# Designing a minibinder against a YjdM C-terminal domain-containing protein

The target was a bacterial YjdM C-terminal domain-containing protein.

Target sequence: MSCALCSAEGATRFFAVTGGPEEAGVQICATCQTQIEGSLEPDHWRCLASSMWSQEPAVQVLAKRTLERLADLDWARDLADQLWLDDETRAWADNQVLGSGHVDSNGAPLSAGDNVVLIKDLPVKGAGFTAKRGTAVRGISLVQDNPEHIEGRVEGQRIVILTKFVKKK

Starting binder: MSPLEAFLSFFDEFQRENFLEFMEEVEERAEEDEDARELLRVMERTMAEGRPEESRYHERNEFFKAFRAWKKGDREAFREFLSQL

Here is the predicted structure of the unmutated complex.
């Protein structure tokens, strides 16, 4: 078996590609799955230059979504610009459910009720304390209409935290 | 070396495998469809022409785009992509 995204030989597993036909998905390796579900290592994803031209719509959708997560990189933006999807497949790709667009410092999706950990010290104005790196913030809320902000309780205080300063547990 | 082999020489192993799978499907569809047959003819002509190495990646992408447009019945997009070859 070979991975639909990176062509690595070996064991693959089913990965559901949401927003399209029920139970639609692809067979990918553990490395690709782990990175999609967590942090993307840019050099690994050079393989998308090939896999984005797969004849399978589910692979095309996953490739497009992954390129979008790498949009800070010139080469990933160039690939995304070259990728043509028919209307149905494009609609599937655009119908991605990531909550309200909130992601942690590594790009992992955040949901209300999640637990996160601070990756740096955050002074809390007006409260006289600093939320230390490594502090767990449980049961977060997502700030509506601002994908860069979450709310959570630290030292009994409900504070607004930038998503780039947390890591999902 | 055949025009196909010469064309593929610019691509890595994964890219070559993807293109060969693609080419096989185009050939199959060309047996029963005039537009798919036209795509195959244009691909073969393009691969046989003496073109700059850097254009080969663009040509490959346009082949893929034209076939995707054909499969979905988007004749306007199909003709547009062919015109760039």
């Amino acid at each position: 078996m070979s991975c639909a995204l990176c062509s690595a030989e070996g064991a693959t597993r089913f990965f559901a590609v949401t927003g399209g036909p029920e139970e639609a998905g692809v067979q990918i390796c553990a490395t690709c799955q782990t990175q999609i579900e967590g942090s993307l290592e840019p050099d690994h994803w050079r393989c998308l230059a090939s896999s984005m031209w797969s004849q399978e719509p589910a692979v095309q959708v996953l490739a497009k979504r992954t390129l979008e997560r790498l949009a800070d990189l010139d080469w990933a933006r160039d690939l995304a610009d070259q990728l043509w999807l028919d209307d149905e497949t494009r609609a599937w790709a655009d119908n991605q459910v990531l909550g309200s667009g909130h992601v942690d410092s590594n790009g992992a999706p955040l949901s209300a009720g999640d637990n996160v950990v601070l990756i740096k010290d955050l002074p809390v104005k007006g409260a006289g304390f600093t939320a230390k790196r490594g502090t767990a913030v449980r049961g977060i809320s997502l700030v509506q209409d601002n994908p860069e902000h979450i709310e959570g309780r630290v030292e009994g205080q409900r504070i607004v935290i930038l998503t780039k300063f947390v890591k999902k547990k | 070396m055949s025009p196909l082999e010469a064309f593929l020489s610019f691509f890595d192993e994964f890219q070559r495998e993807n293109f060969l799978e693609f080419m096989e499907e185009v050939e199959e569809r060309a047996e029963e469809d005039e537009d798919a047959r036209e795509l195959l003819r244009v691909m073969e002509r393009t691969m046989a022409e003496g073109r700059p190495e850097e254009s080969r990646y663009h040509e490959r992408n346009e082949f893929f785009k034209a076939f995707r447009a054909w499969k979905k019945g988007d004749r306007e997009a199909f003709r547009e992509f062919l015109s760039q070859l």

Every structure and binding outcome described here was computed, not measured.

Mutant 1. With Q15N, N18Y and R68K, the binder's predicted hold on the target was far looser than that of the starting design, the first baseline. No reliable pose emerged. Binder N18 had hydrogen-bonded to the backbone of target S50, and binder R68 to the backbone of target M52, S54 and W84. Lysine cannot reproduce arginine's spread of hydrogen-bond donors, a plausible cost, although the mutations were not separated.

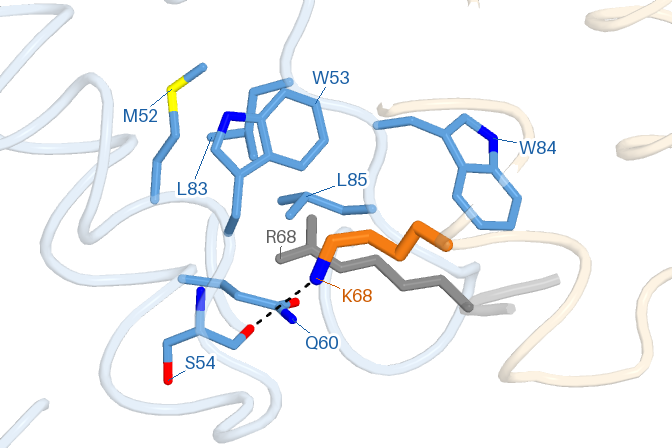
R68K near target M52, W53, S54 and W84, with the old side chain gray, the new one orange and the target's residues blue. In every panel, a dashed line is a polar contact in that particular model; the text follows the consensus of the predictions, so the two can differ.

Mutant 2. Following E21Q, the complex showed impaired binding in the prediction and had no dependable pose. The mutation removed a negative charge from helix 2, but binder E21 had made no lasting contact with the target, so the contacts did not explain the loss.

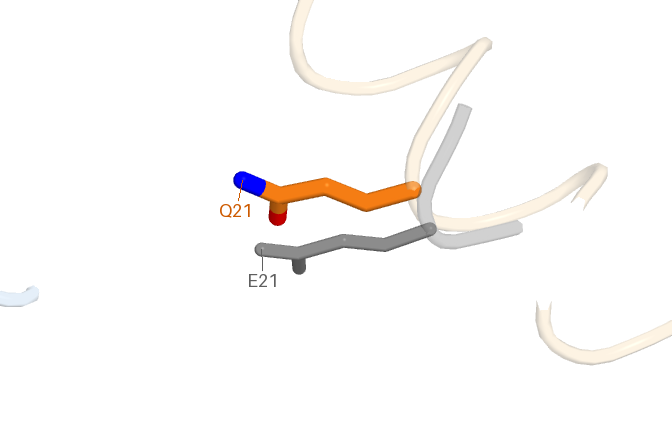
E21Q, with no target residue near enough to draw.

Mutant 3. When D12T, F22T and R68S were present, the binder's hold was expected to loosen, and its placement became uncertain. Binder D12 had made no regular contact, and F22 had only grazed target Q55. The likeliest cause was R68S, since serine is too short to replace arginine's backbone bonds or its packing against target W53, Q60 and W84.

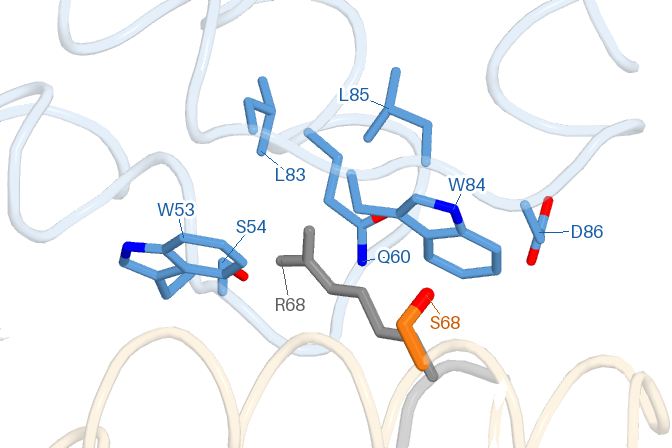
R68S near target W53, S54, Q60 and W84, with the mutant overlaid on the baseline pose.

Mutant 4. The R41E mutant and the baseline were predicted to bind about equally. Neither side chain at this helix 3 position engaged the target, which probably explained why a charge reversal was tolerated. The starting design remained the baseline.

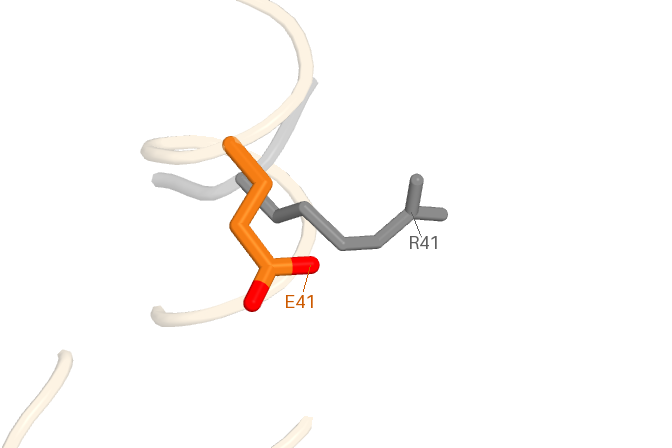
R41E, with no target residue within drawing range.

Mutant 5. Carrying F14M, E25I and K72A, the binder had a far firmer predicted hold and became the new baseline. In helix 2, M14 kept the packing against target S7, S50 and S51 but left target C6, while I25, like the glutamate before it, only brushed target Q55. In helix 4, A72 still lay against target D86 but gave up the salt bridge to target E88. Binder D12 and E21 gained hydrogen bonds to target S50 and Q55, respectively, and binder Q15 settled against target S50, whereas binder N61 lost its bond to target W53. Flexible methionine may have let helix 2 seat better, but no mutation could be credited alone.

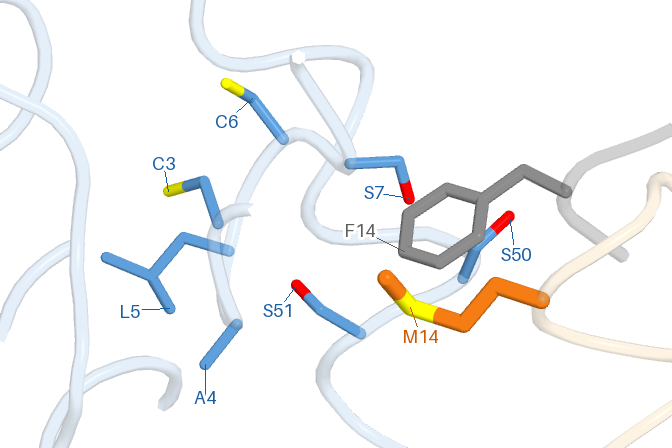
F14M beside target C6, S7, S50 and S51.

Mutant 6. After N18G, modelled binding was severely impaired and no trustworthy pose remained. In this baseline, binder N18 hydrogen-bonded to the backbone of target W53. Glycine has no side chain to make that bond and also tends to destabilize helices, so either effect could have contributed.

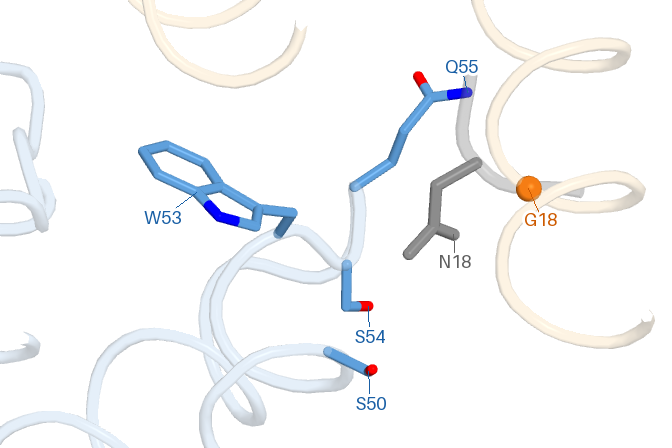
N18G near target S50, W53, S54 and Q55, with the mutant overlaid on the baseline pose.

Mutant 7. With Q15F, K65R and R68E in place, the hold was predicted to loosen greatly, and the binder could not be placed reliably. Binder Q15 had rested on target S50, and binder K65 on target W53 and W84. Glutamate at binder position 68 cannot donate hydrogen bonds to backbone carbonyls as arginine can, making R68E the leading suspect.

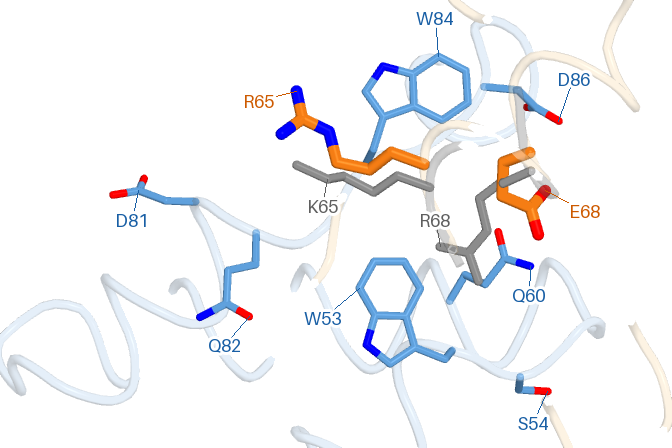
R68E and K65R near target W53, S54, Q82 and W84, with the mutant overlaid on the baseline pose.

Mutant 8. The N61F mutant was predicted to bind more tightly and replaced the baseline. In helix 4, asparagine had touched target W53 and hydrogen-bonded to target Q82. Phenylalanine gave up that bond but packed against target W53, L79 and Q82, suggesting that covering this largely hydrophobic patch was worth more than one polar contact. A close approach of like charges, binder D74 and target D87, also disappeared.

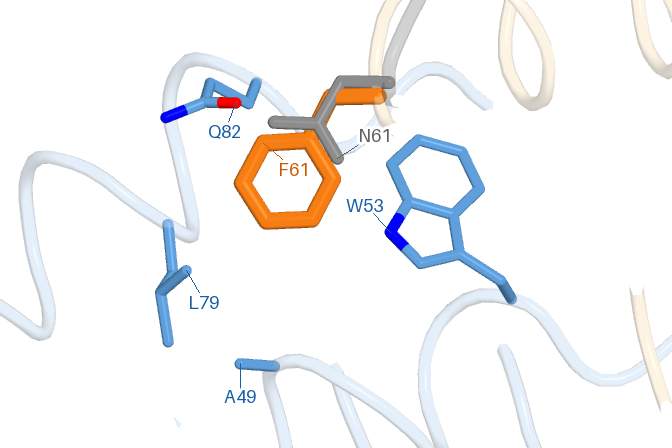
N61F among target A49, W53, L79 and Q82.

Mutant 9. Judged against the baseline, the E21Q, R60A and K65R mutant had a far looser computed hold and no convincing pose. Binder E21 had scarcely reached target Q55, and binder R60 had no stable contact. Only K65R altered substantial packing, and arginine's broad tip may have fitted poorly against target W53 and W84, though this was never tested alone.

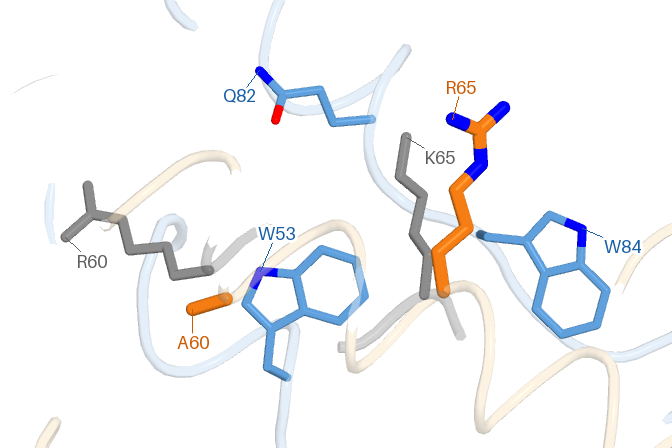
K65R and R60A with target W53, Q82 and W84, the mutant overlaid on the baseline pose.

Mutant 10. Following I25Y, F67Y and A72K, predicted binding fell sharply and the pose was unresolved. Binder F67 had packed against target Q55, with binder I25 at its fringe, and binder A72 against target D86. All three replacements were larger, and two tyrosines may have crowded target Q55. Restoring the original lysine might also have contributed.

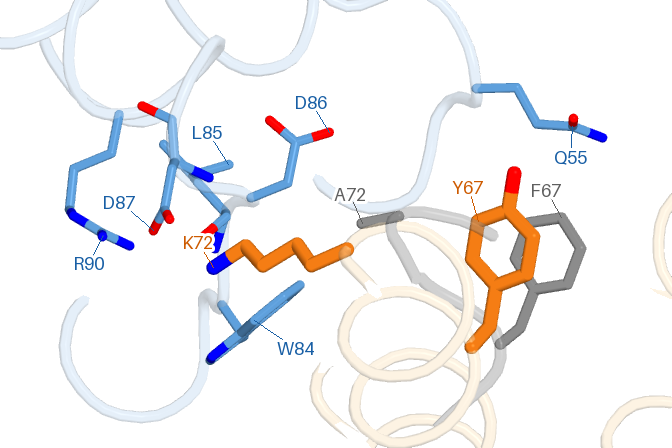
F67Y and A72K near target Q55, W84 and D86, with the mutant overlaid on the baseline pose.

Mutant 11. Once D74K was introduced, the hold was expected to loosen greatly. This binder loop residue had packed against target W84; lysine instead formed a salt bridge with target D87, and binder A77 also lost contact with target W84. The new charge pair looked favorable, yet apparently did not repay the disturbance around the tryptophan. The contacts did not fully explain so large a loss.

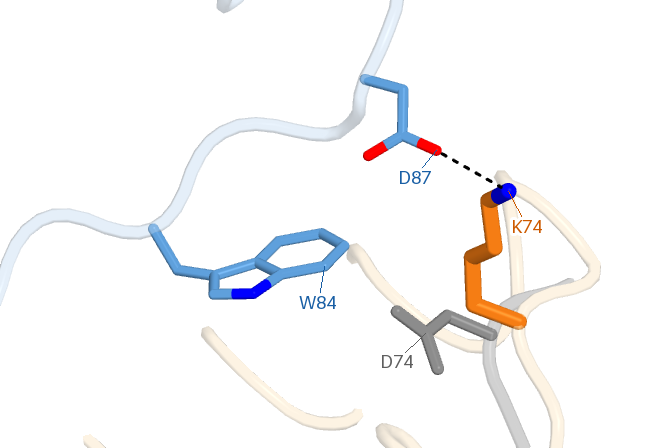
D74K beside target W84 and D87.

Mutant 12. The I25Q, Y57R and R60A mutant bound more tightly in the prediction and became the baseline. Binder I25 had hardly met target Q55, whereas glutamine hydrogen-bonded to it, a natural pairing of two amides. Binder positions 57 and 60 made no persistent contact before or after. Binder E21 gained packing on target Q55 and binder F61 on target M52, while binder Q15 lost a hydrogen bond to target S50. The new amide bond was a plausible contributor, but was not isolated.

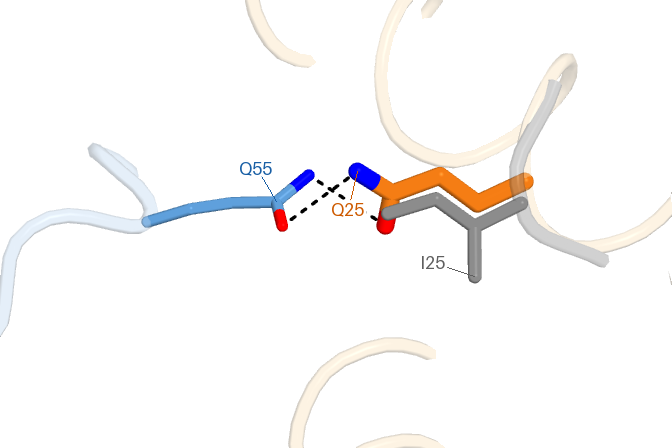
I25Q beside target Q55.

Mutant 13. With Q15F, E21Q and F22M, the predicted hold was firmer, and all three were carried forward. Binder Q15 had only skimmed target A49 and S50, but phenylalanine packed against target S50 and W53, a likely source of the gain. Binder Q21 kept its predecessor's packing on target Q55, while binder M22 largely withdrew from it. Q15F had appeared in mutant 7, and E21Q in mutants 2 and 9, so their effects evidently depended on the surrounding sequence.

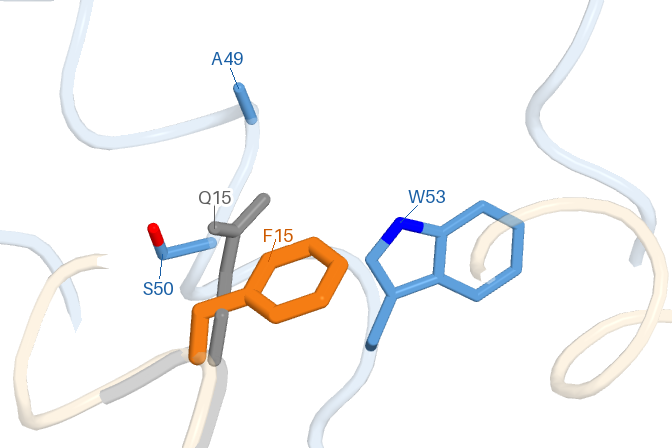
Q15F beside target A49, S50 and W53.

Mutant 14. Following Q21H, R68Y and D74N, the modelled complex showed greatly impaired binding and adopted a different pose. Binder H21 no longer engaged target Q55. Binder Y68 lacked arginine's backbone bonds and instead packed against target D78 and Q82, hydrogen-bonding to the latter, while binder N74 bonded to the backbone of target R46. These contacts probably reflected a binder displaced after losing its anchor.

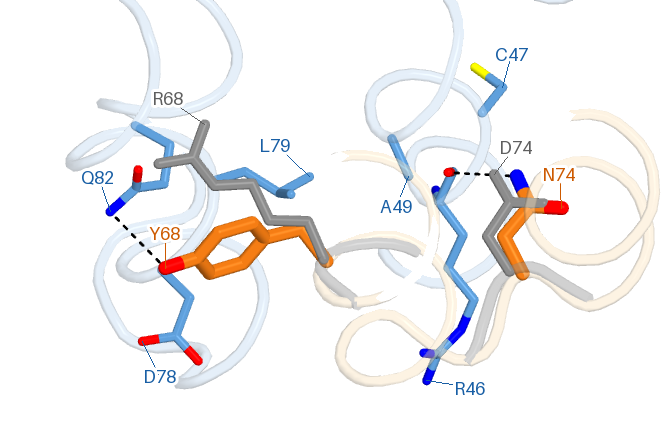
R68Y and D74N near target R46, D78 and Q82, with the baseline binder overlaid on the mutant's pose.

Mutant 15. When N18K, Q21D and F64I were combined, the hold was predicted to loosen markedly. Binder K18 spread over target S50, S51, W53 and S54 but lost asparagine's bond to the target S50 backbone. Binder I64 still touched target W53, though without an aromatic ring, and binder M22 gained packing on target W53 and Q55. Binder D21 hydrogen-bonded to target Q55 as binder K71 ceased to. The added contacts apparently could not replace the lost bonds or the ring.

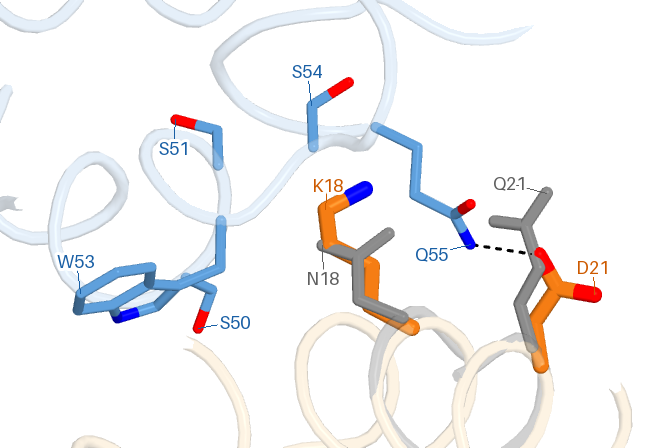
N18K and Q21D near target S50, S51, W53, S54 and Q55.

Mutant 16. The M14Y, R68I and K71T mutant was predicted to bind far more weakly, with no credible pose. Binder M14 had fitted against target S7, S50 and S51, where tyrosine may have been too bulky. Isoleucine could not make the side-chain hydrogen bonds of binder R68, and threonine was probably too short to keep binder K71's bond to target Q55.

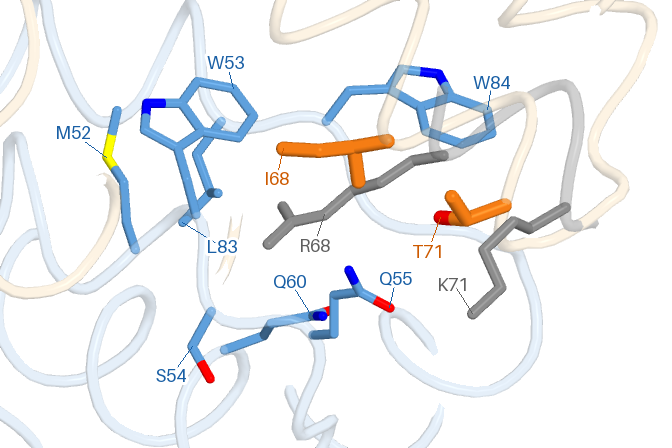
R68I and K71T near target M52, W53, Q55 and W84, with the mutant overlaid on the baseline pose.

Mutant 17. With D74I, the computed hold was neither appreciably firmer nor looser, and the baseline was kept. Isoleucine packed against target W84, which aspartate now only grazed, while binder A77 lost its contact there. One contact seemingly replaced another, whereas lysine in mutant 11 had left both lost.

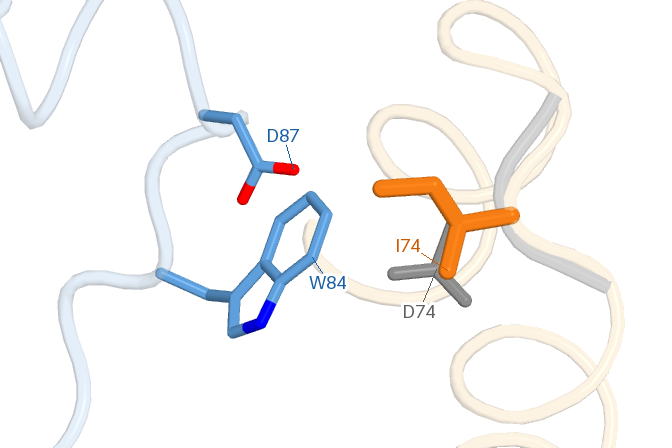
D74I beside target W84 and D87.

Mutant 18. Following D12G, A69V and F81E, the complex showed impaired predicted binding. Binder G12 lost the hydrogen bond to target S50, and binder E81, in helix 5, lost phenylalanine's packing on target W84. Binder V69 kept its contact with that tryptophan and binder A72 gained one, but binder F15 left target W53, and binder Q21 and K71 left target Q55. The interface seemed to loosen at several sites together.

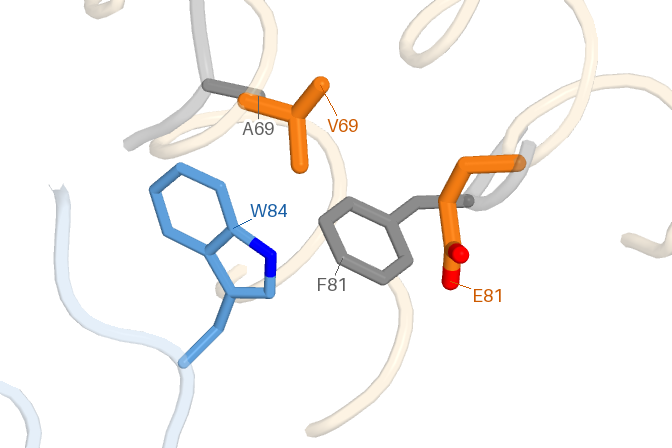
A69V and F81E around target W84.

The best design overall was mutant 13, which carried F14M, Q15F, E21Q, F22M, E25Q, Y57R, R60A, N61F and K72A. It was predicted to bind far better than the starting design, with a confidently modelled interface.

Final binder: MSPLEAFLSFFDEMFRENFLQMMEQVEERAEEDEDARELLRVMERTMAEGRPEESRRHEAFEFFKAFRAWKAGDREAFREFLSQL

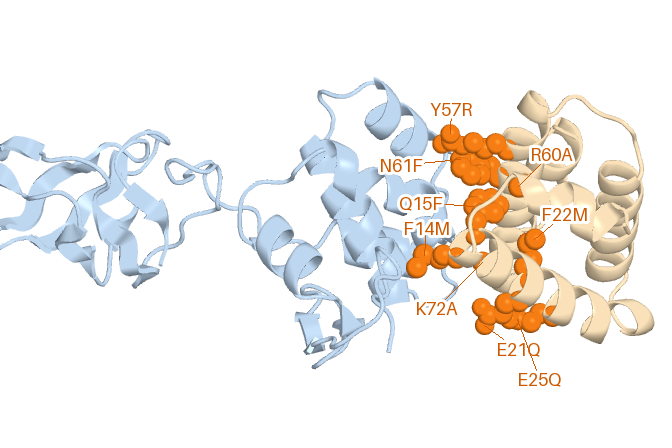
The final complex, with the target pale blue, the binder pale orange and side chains that differ from the start as orange spheres.

The predictions favored a binder that covered two target tryptophans and hydrogen-bonded to the nearby backbone. Target W53 suited aromatic side chains at binder positions 15, 61 and 64, with F61 extending to target M52 and L79. Target W84 was covered by binder K65, A69, A77 and F81. Binder R68 touched both tryptophans and bonded to the backbone of target M52, S54 and W84; every mutant replacing it fared worse, although each carried other mutations too.

Around this core, the predictions favored binder D12 and N18 as hydrogen-bond partners for target S50, flexible M14 against target S7, S50 and S51, and small A72 beside target D86. Target Q55 suited hydrogen bonds from binder Q25 and K71, with packing from binder Q21 and F67. The changes to avoid were glycine at binder position 18 and lysine at 74, each unfavorable alone, and, less certainly, replacing binder R68, K65 or F81, or crowding target Q55 with tyrosines.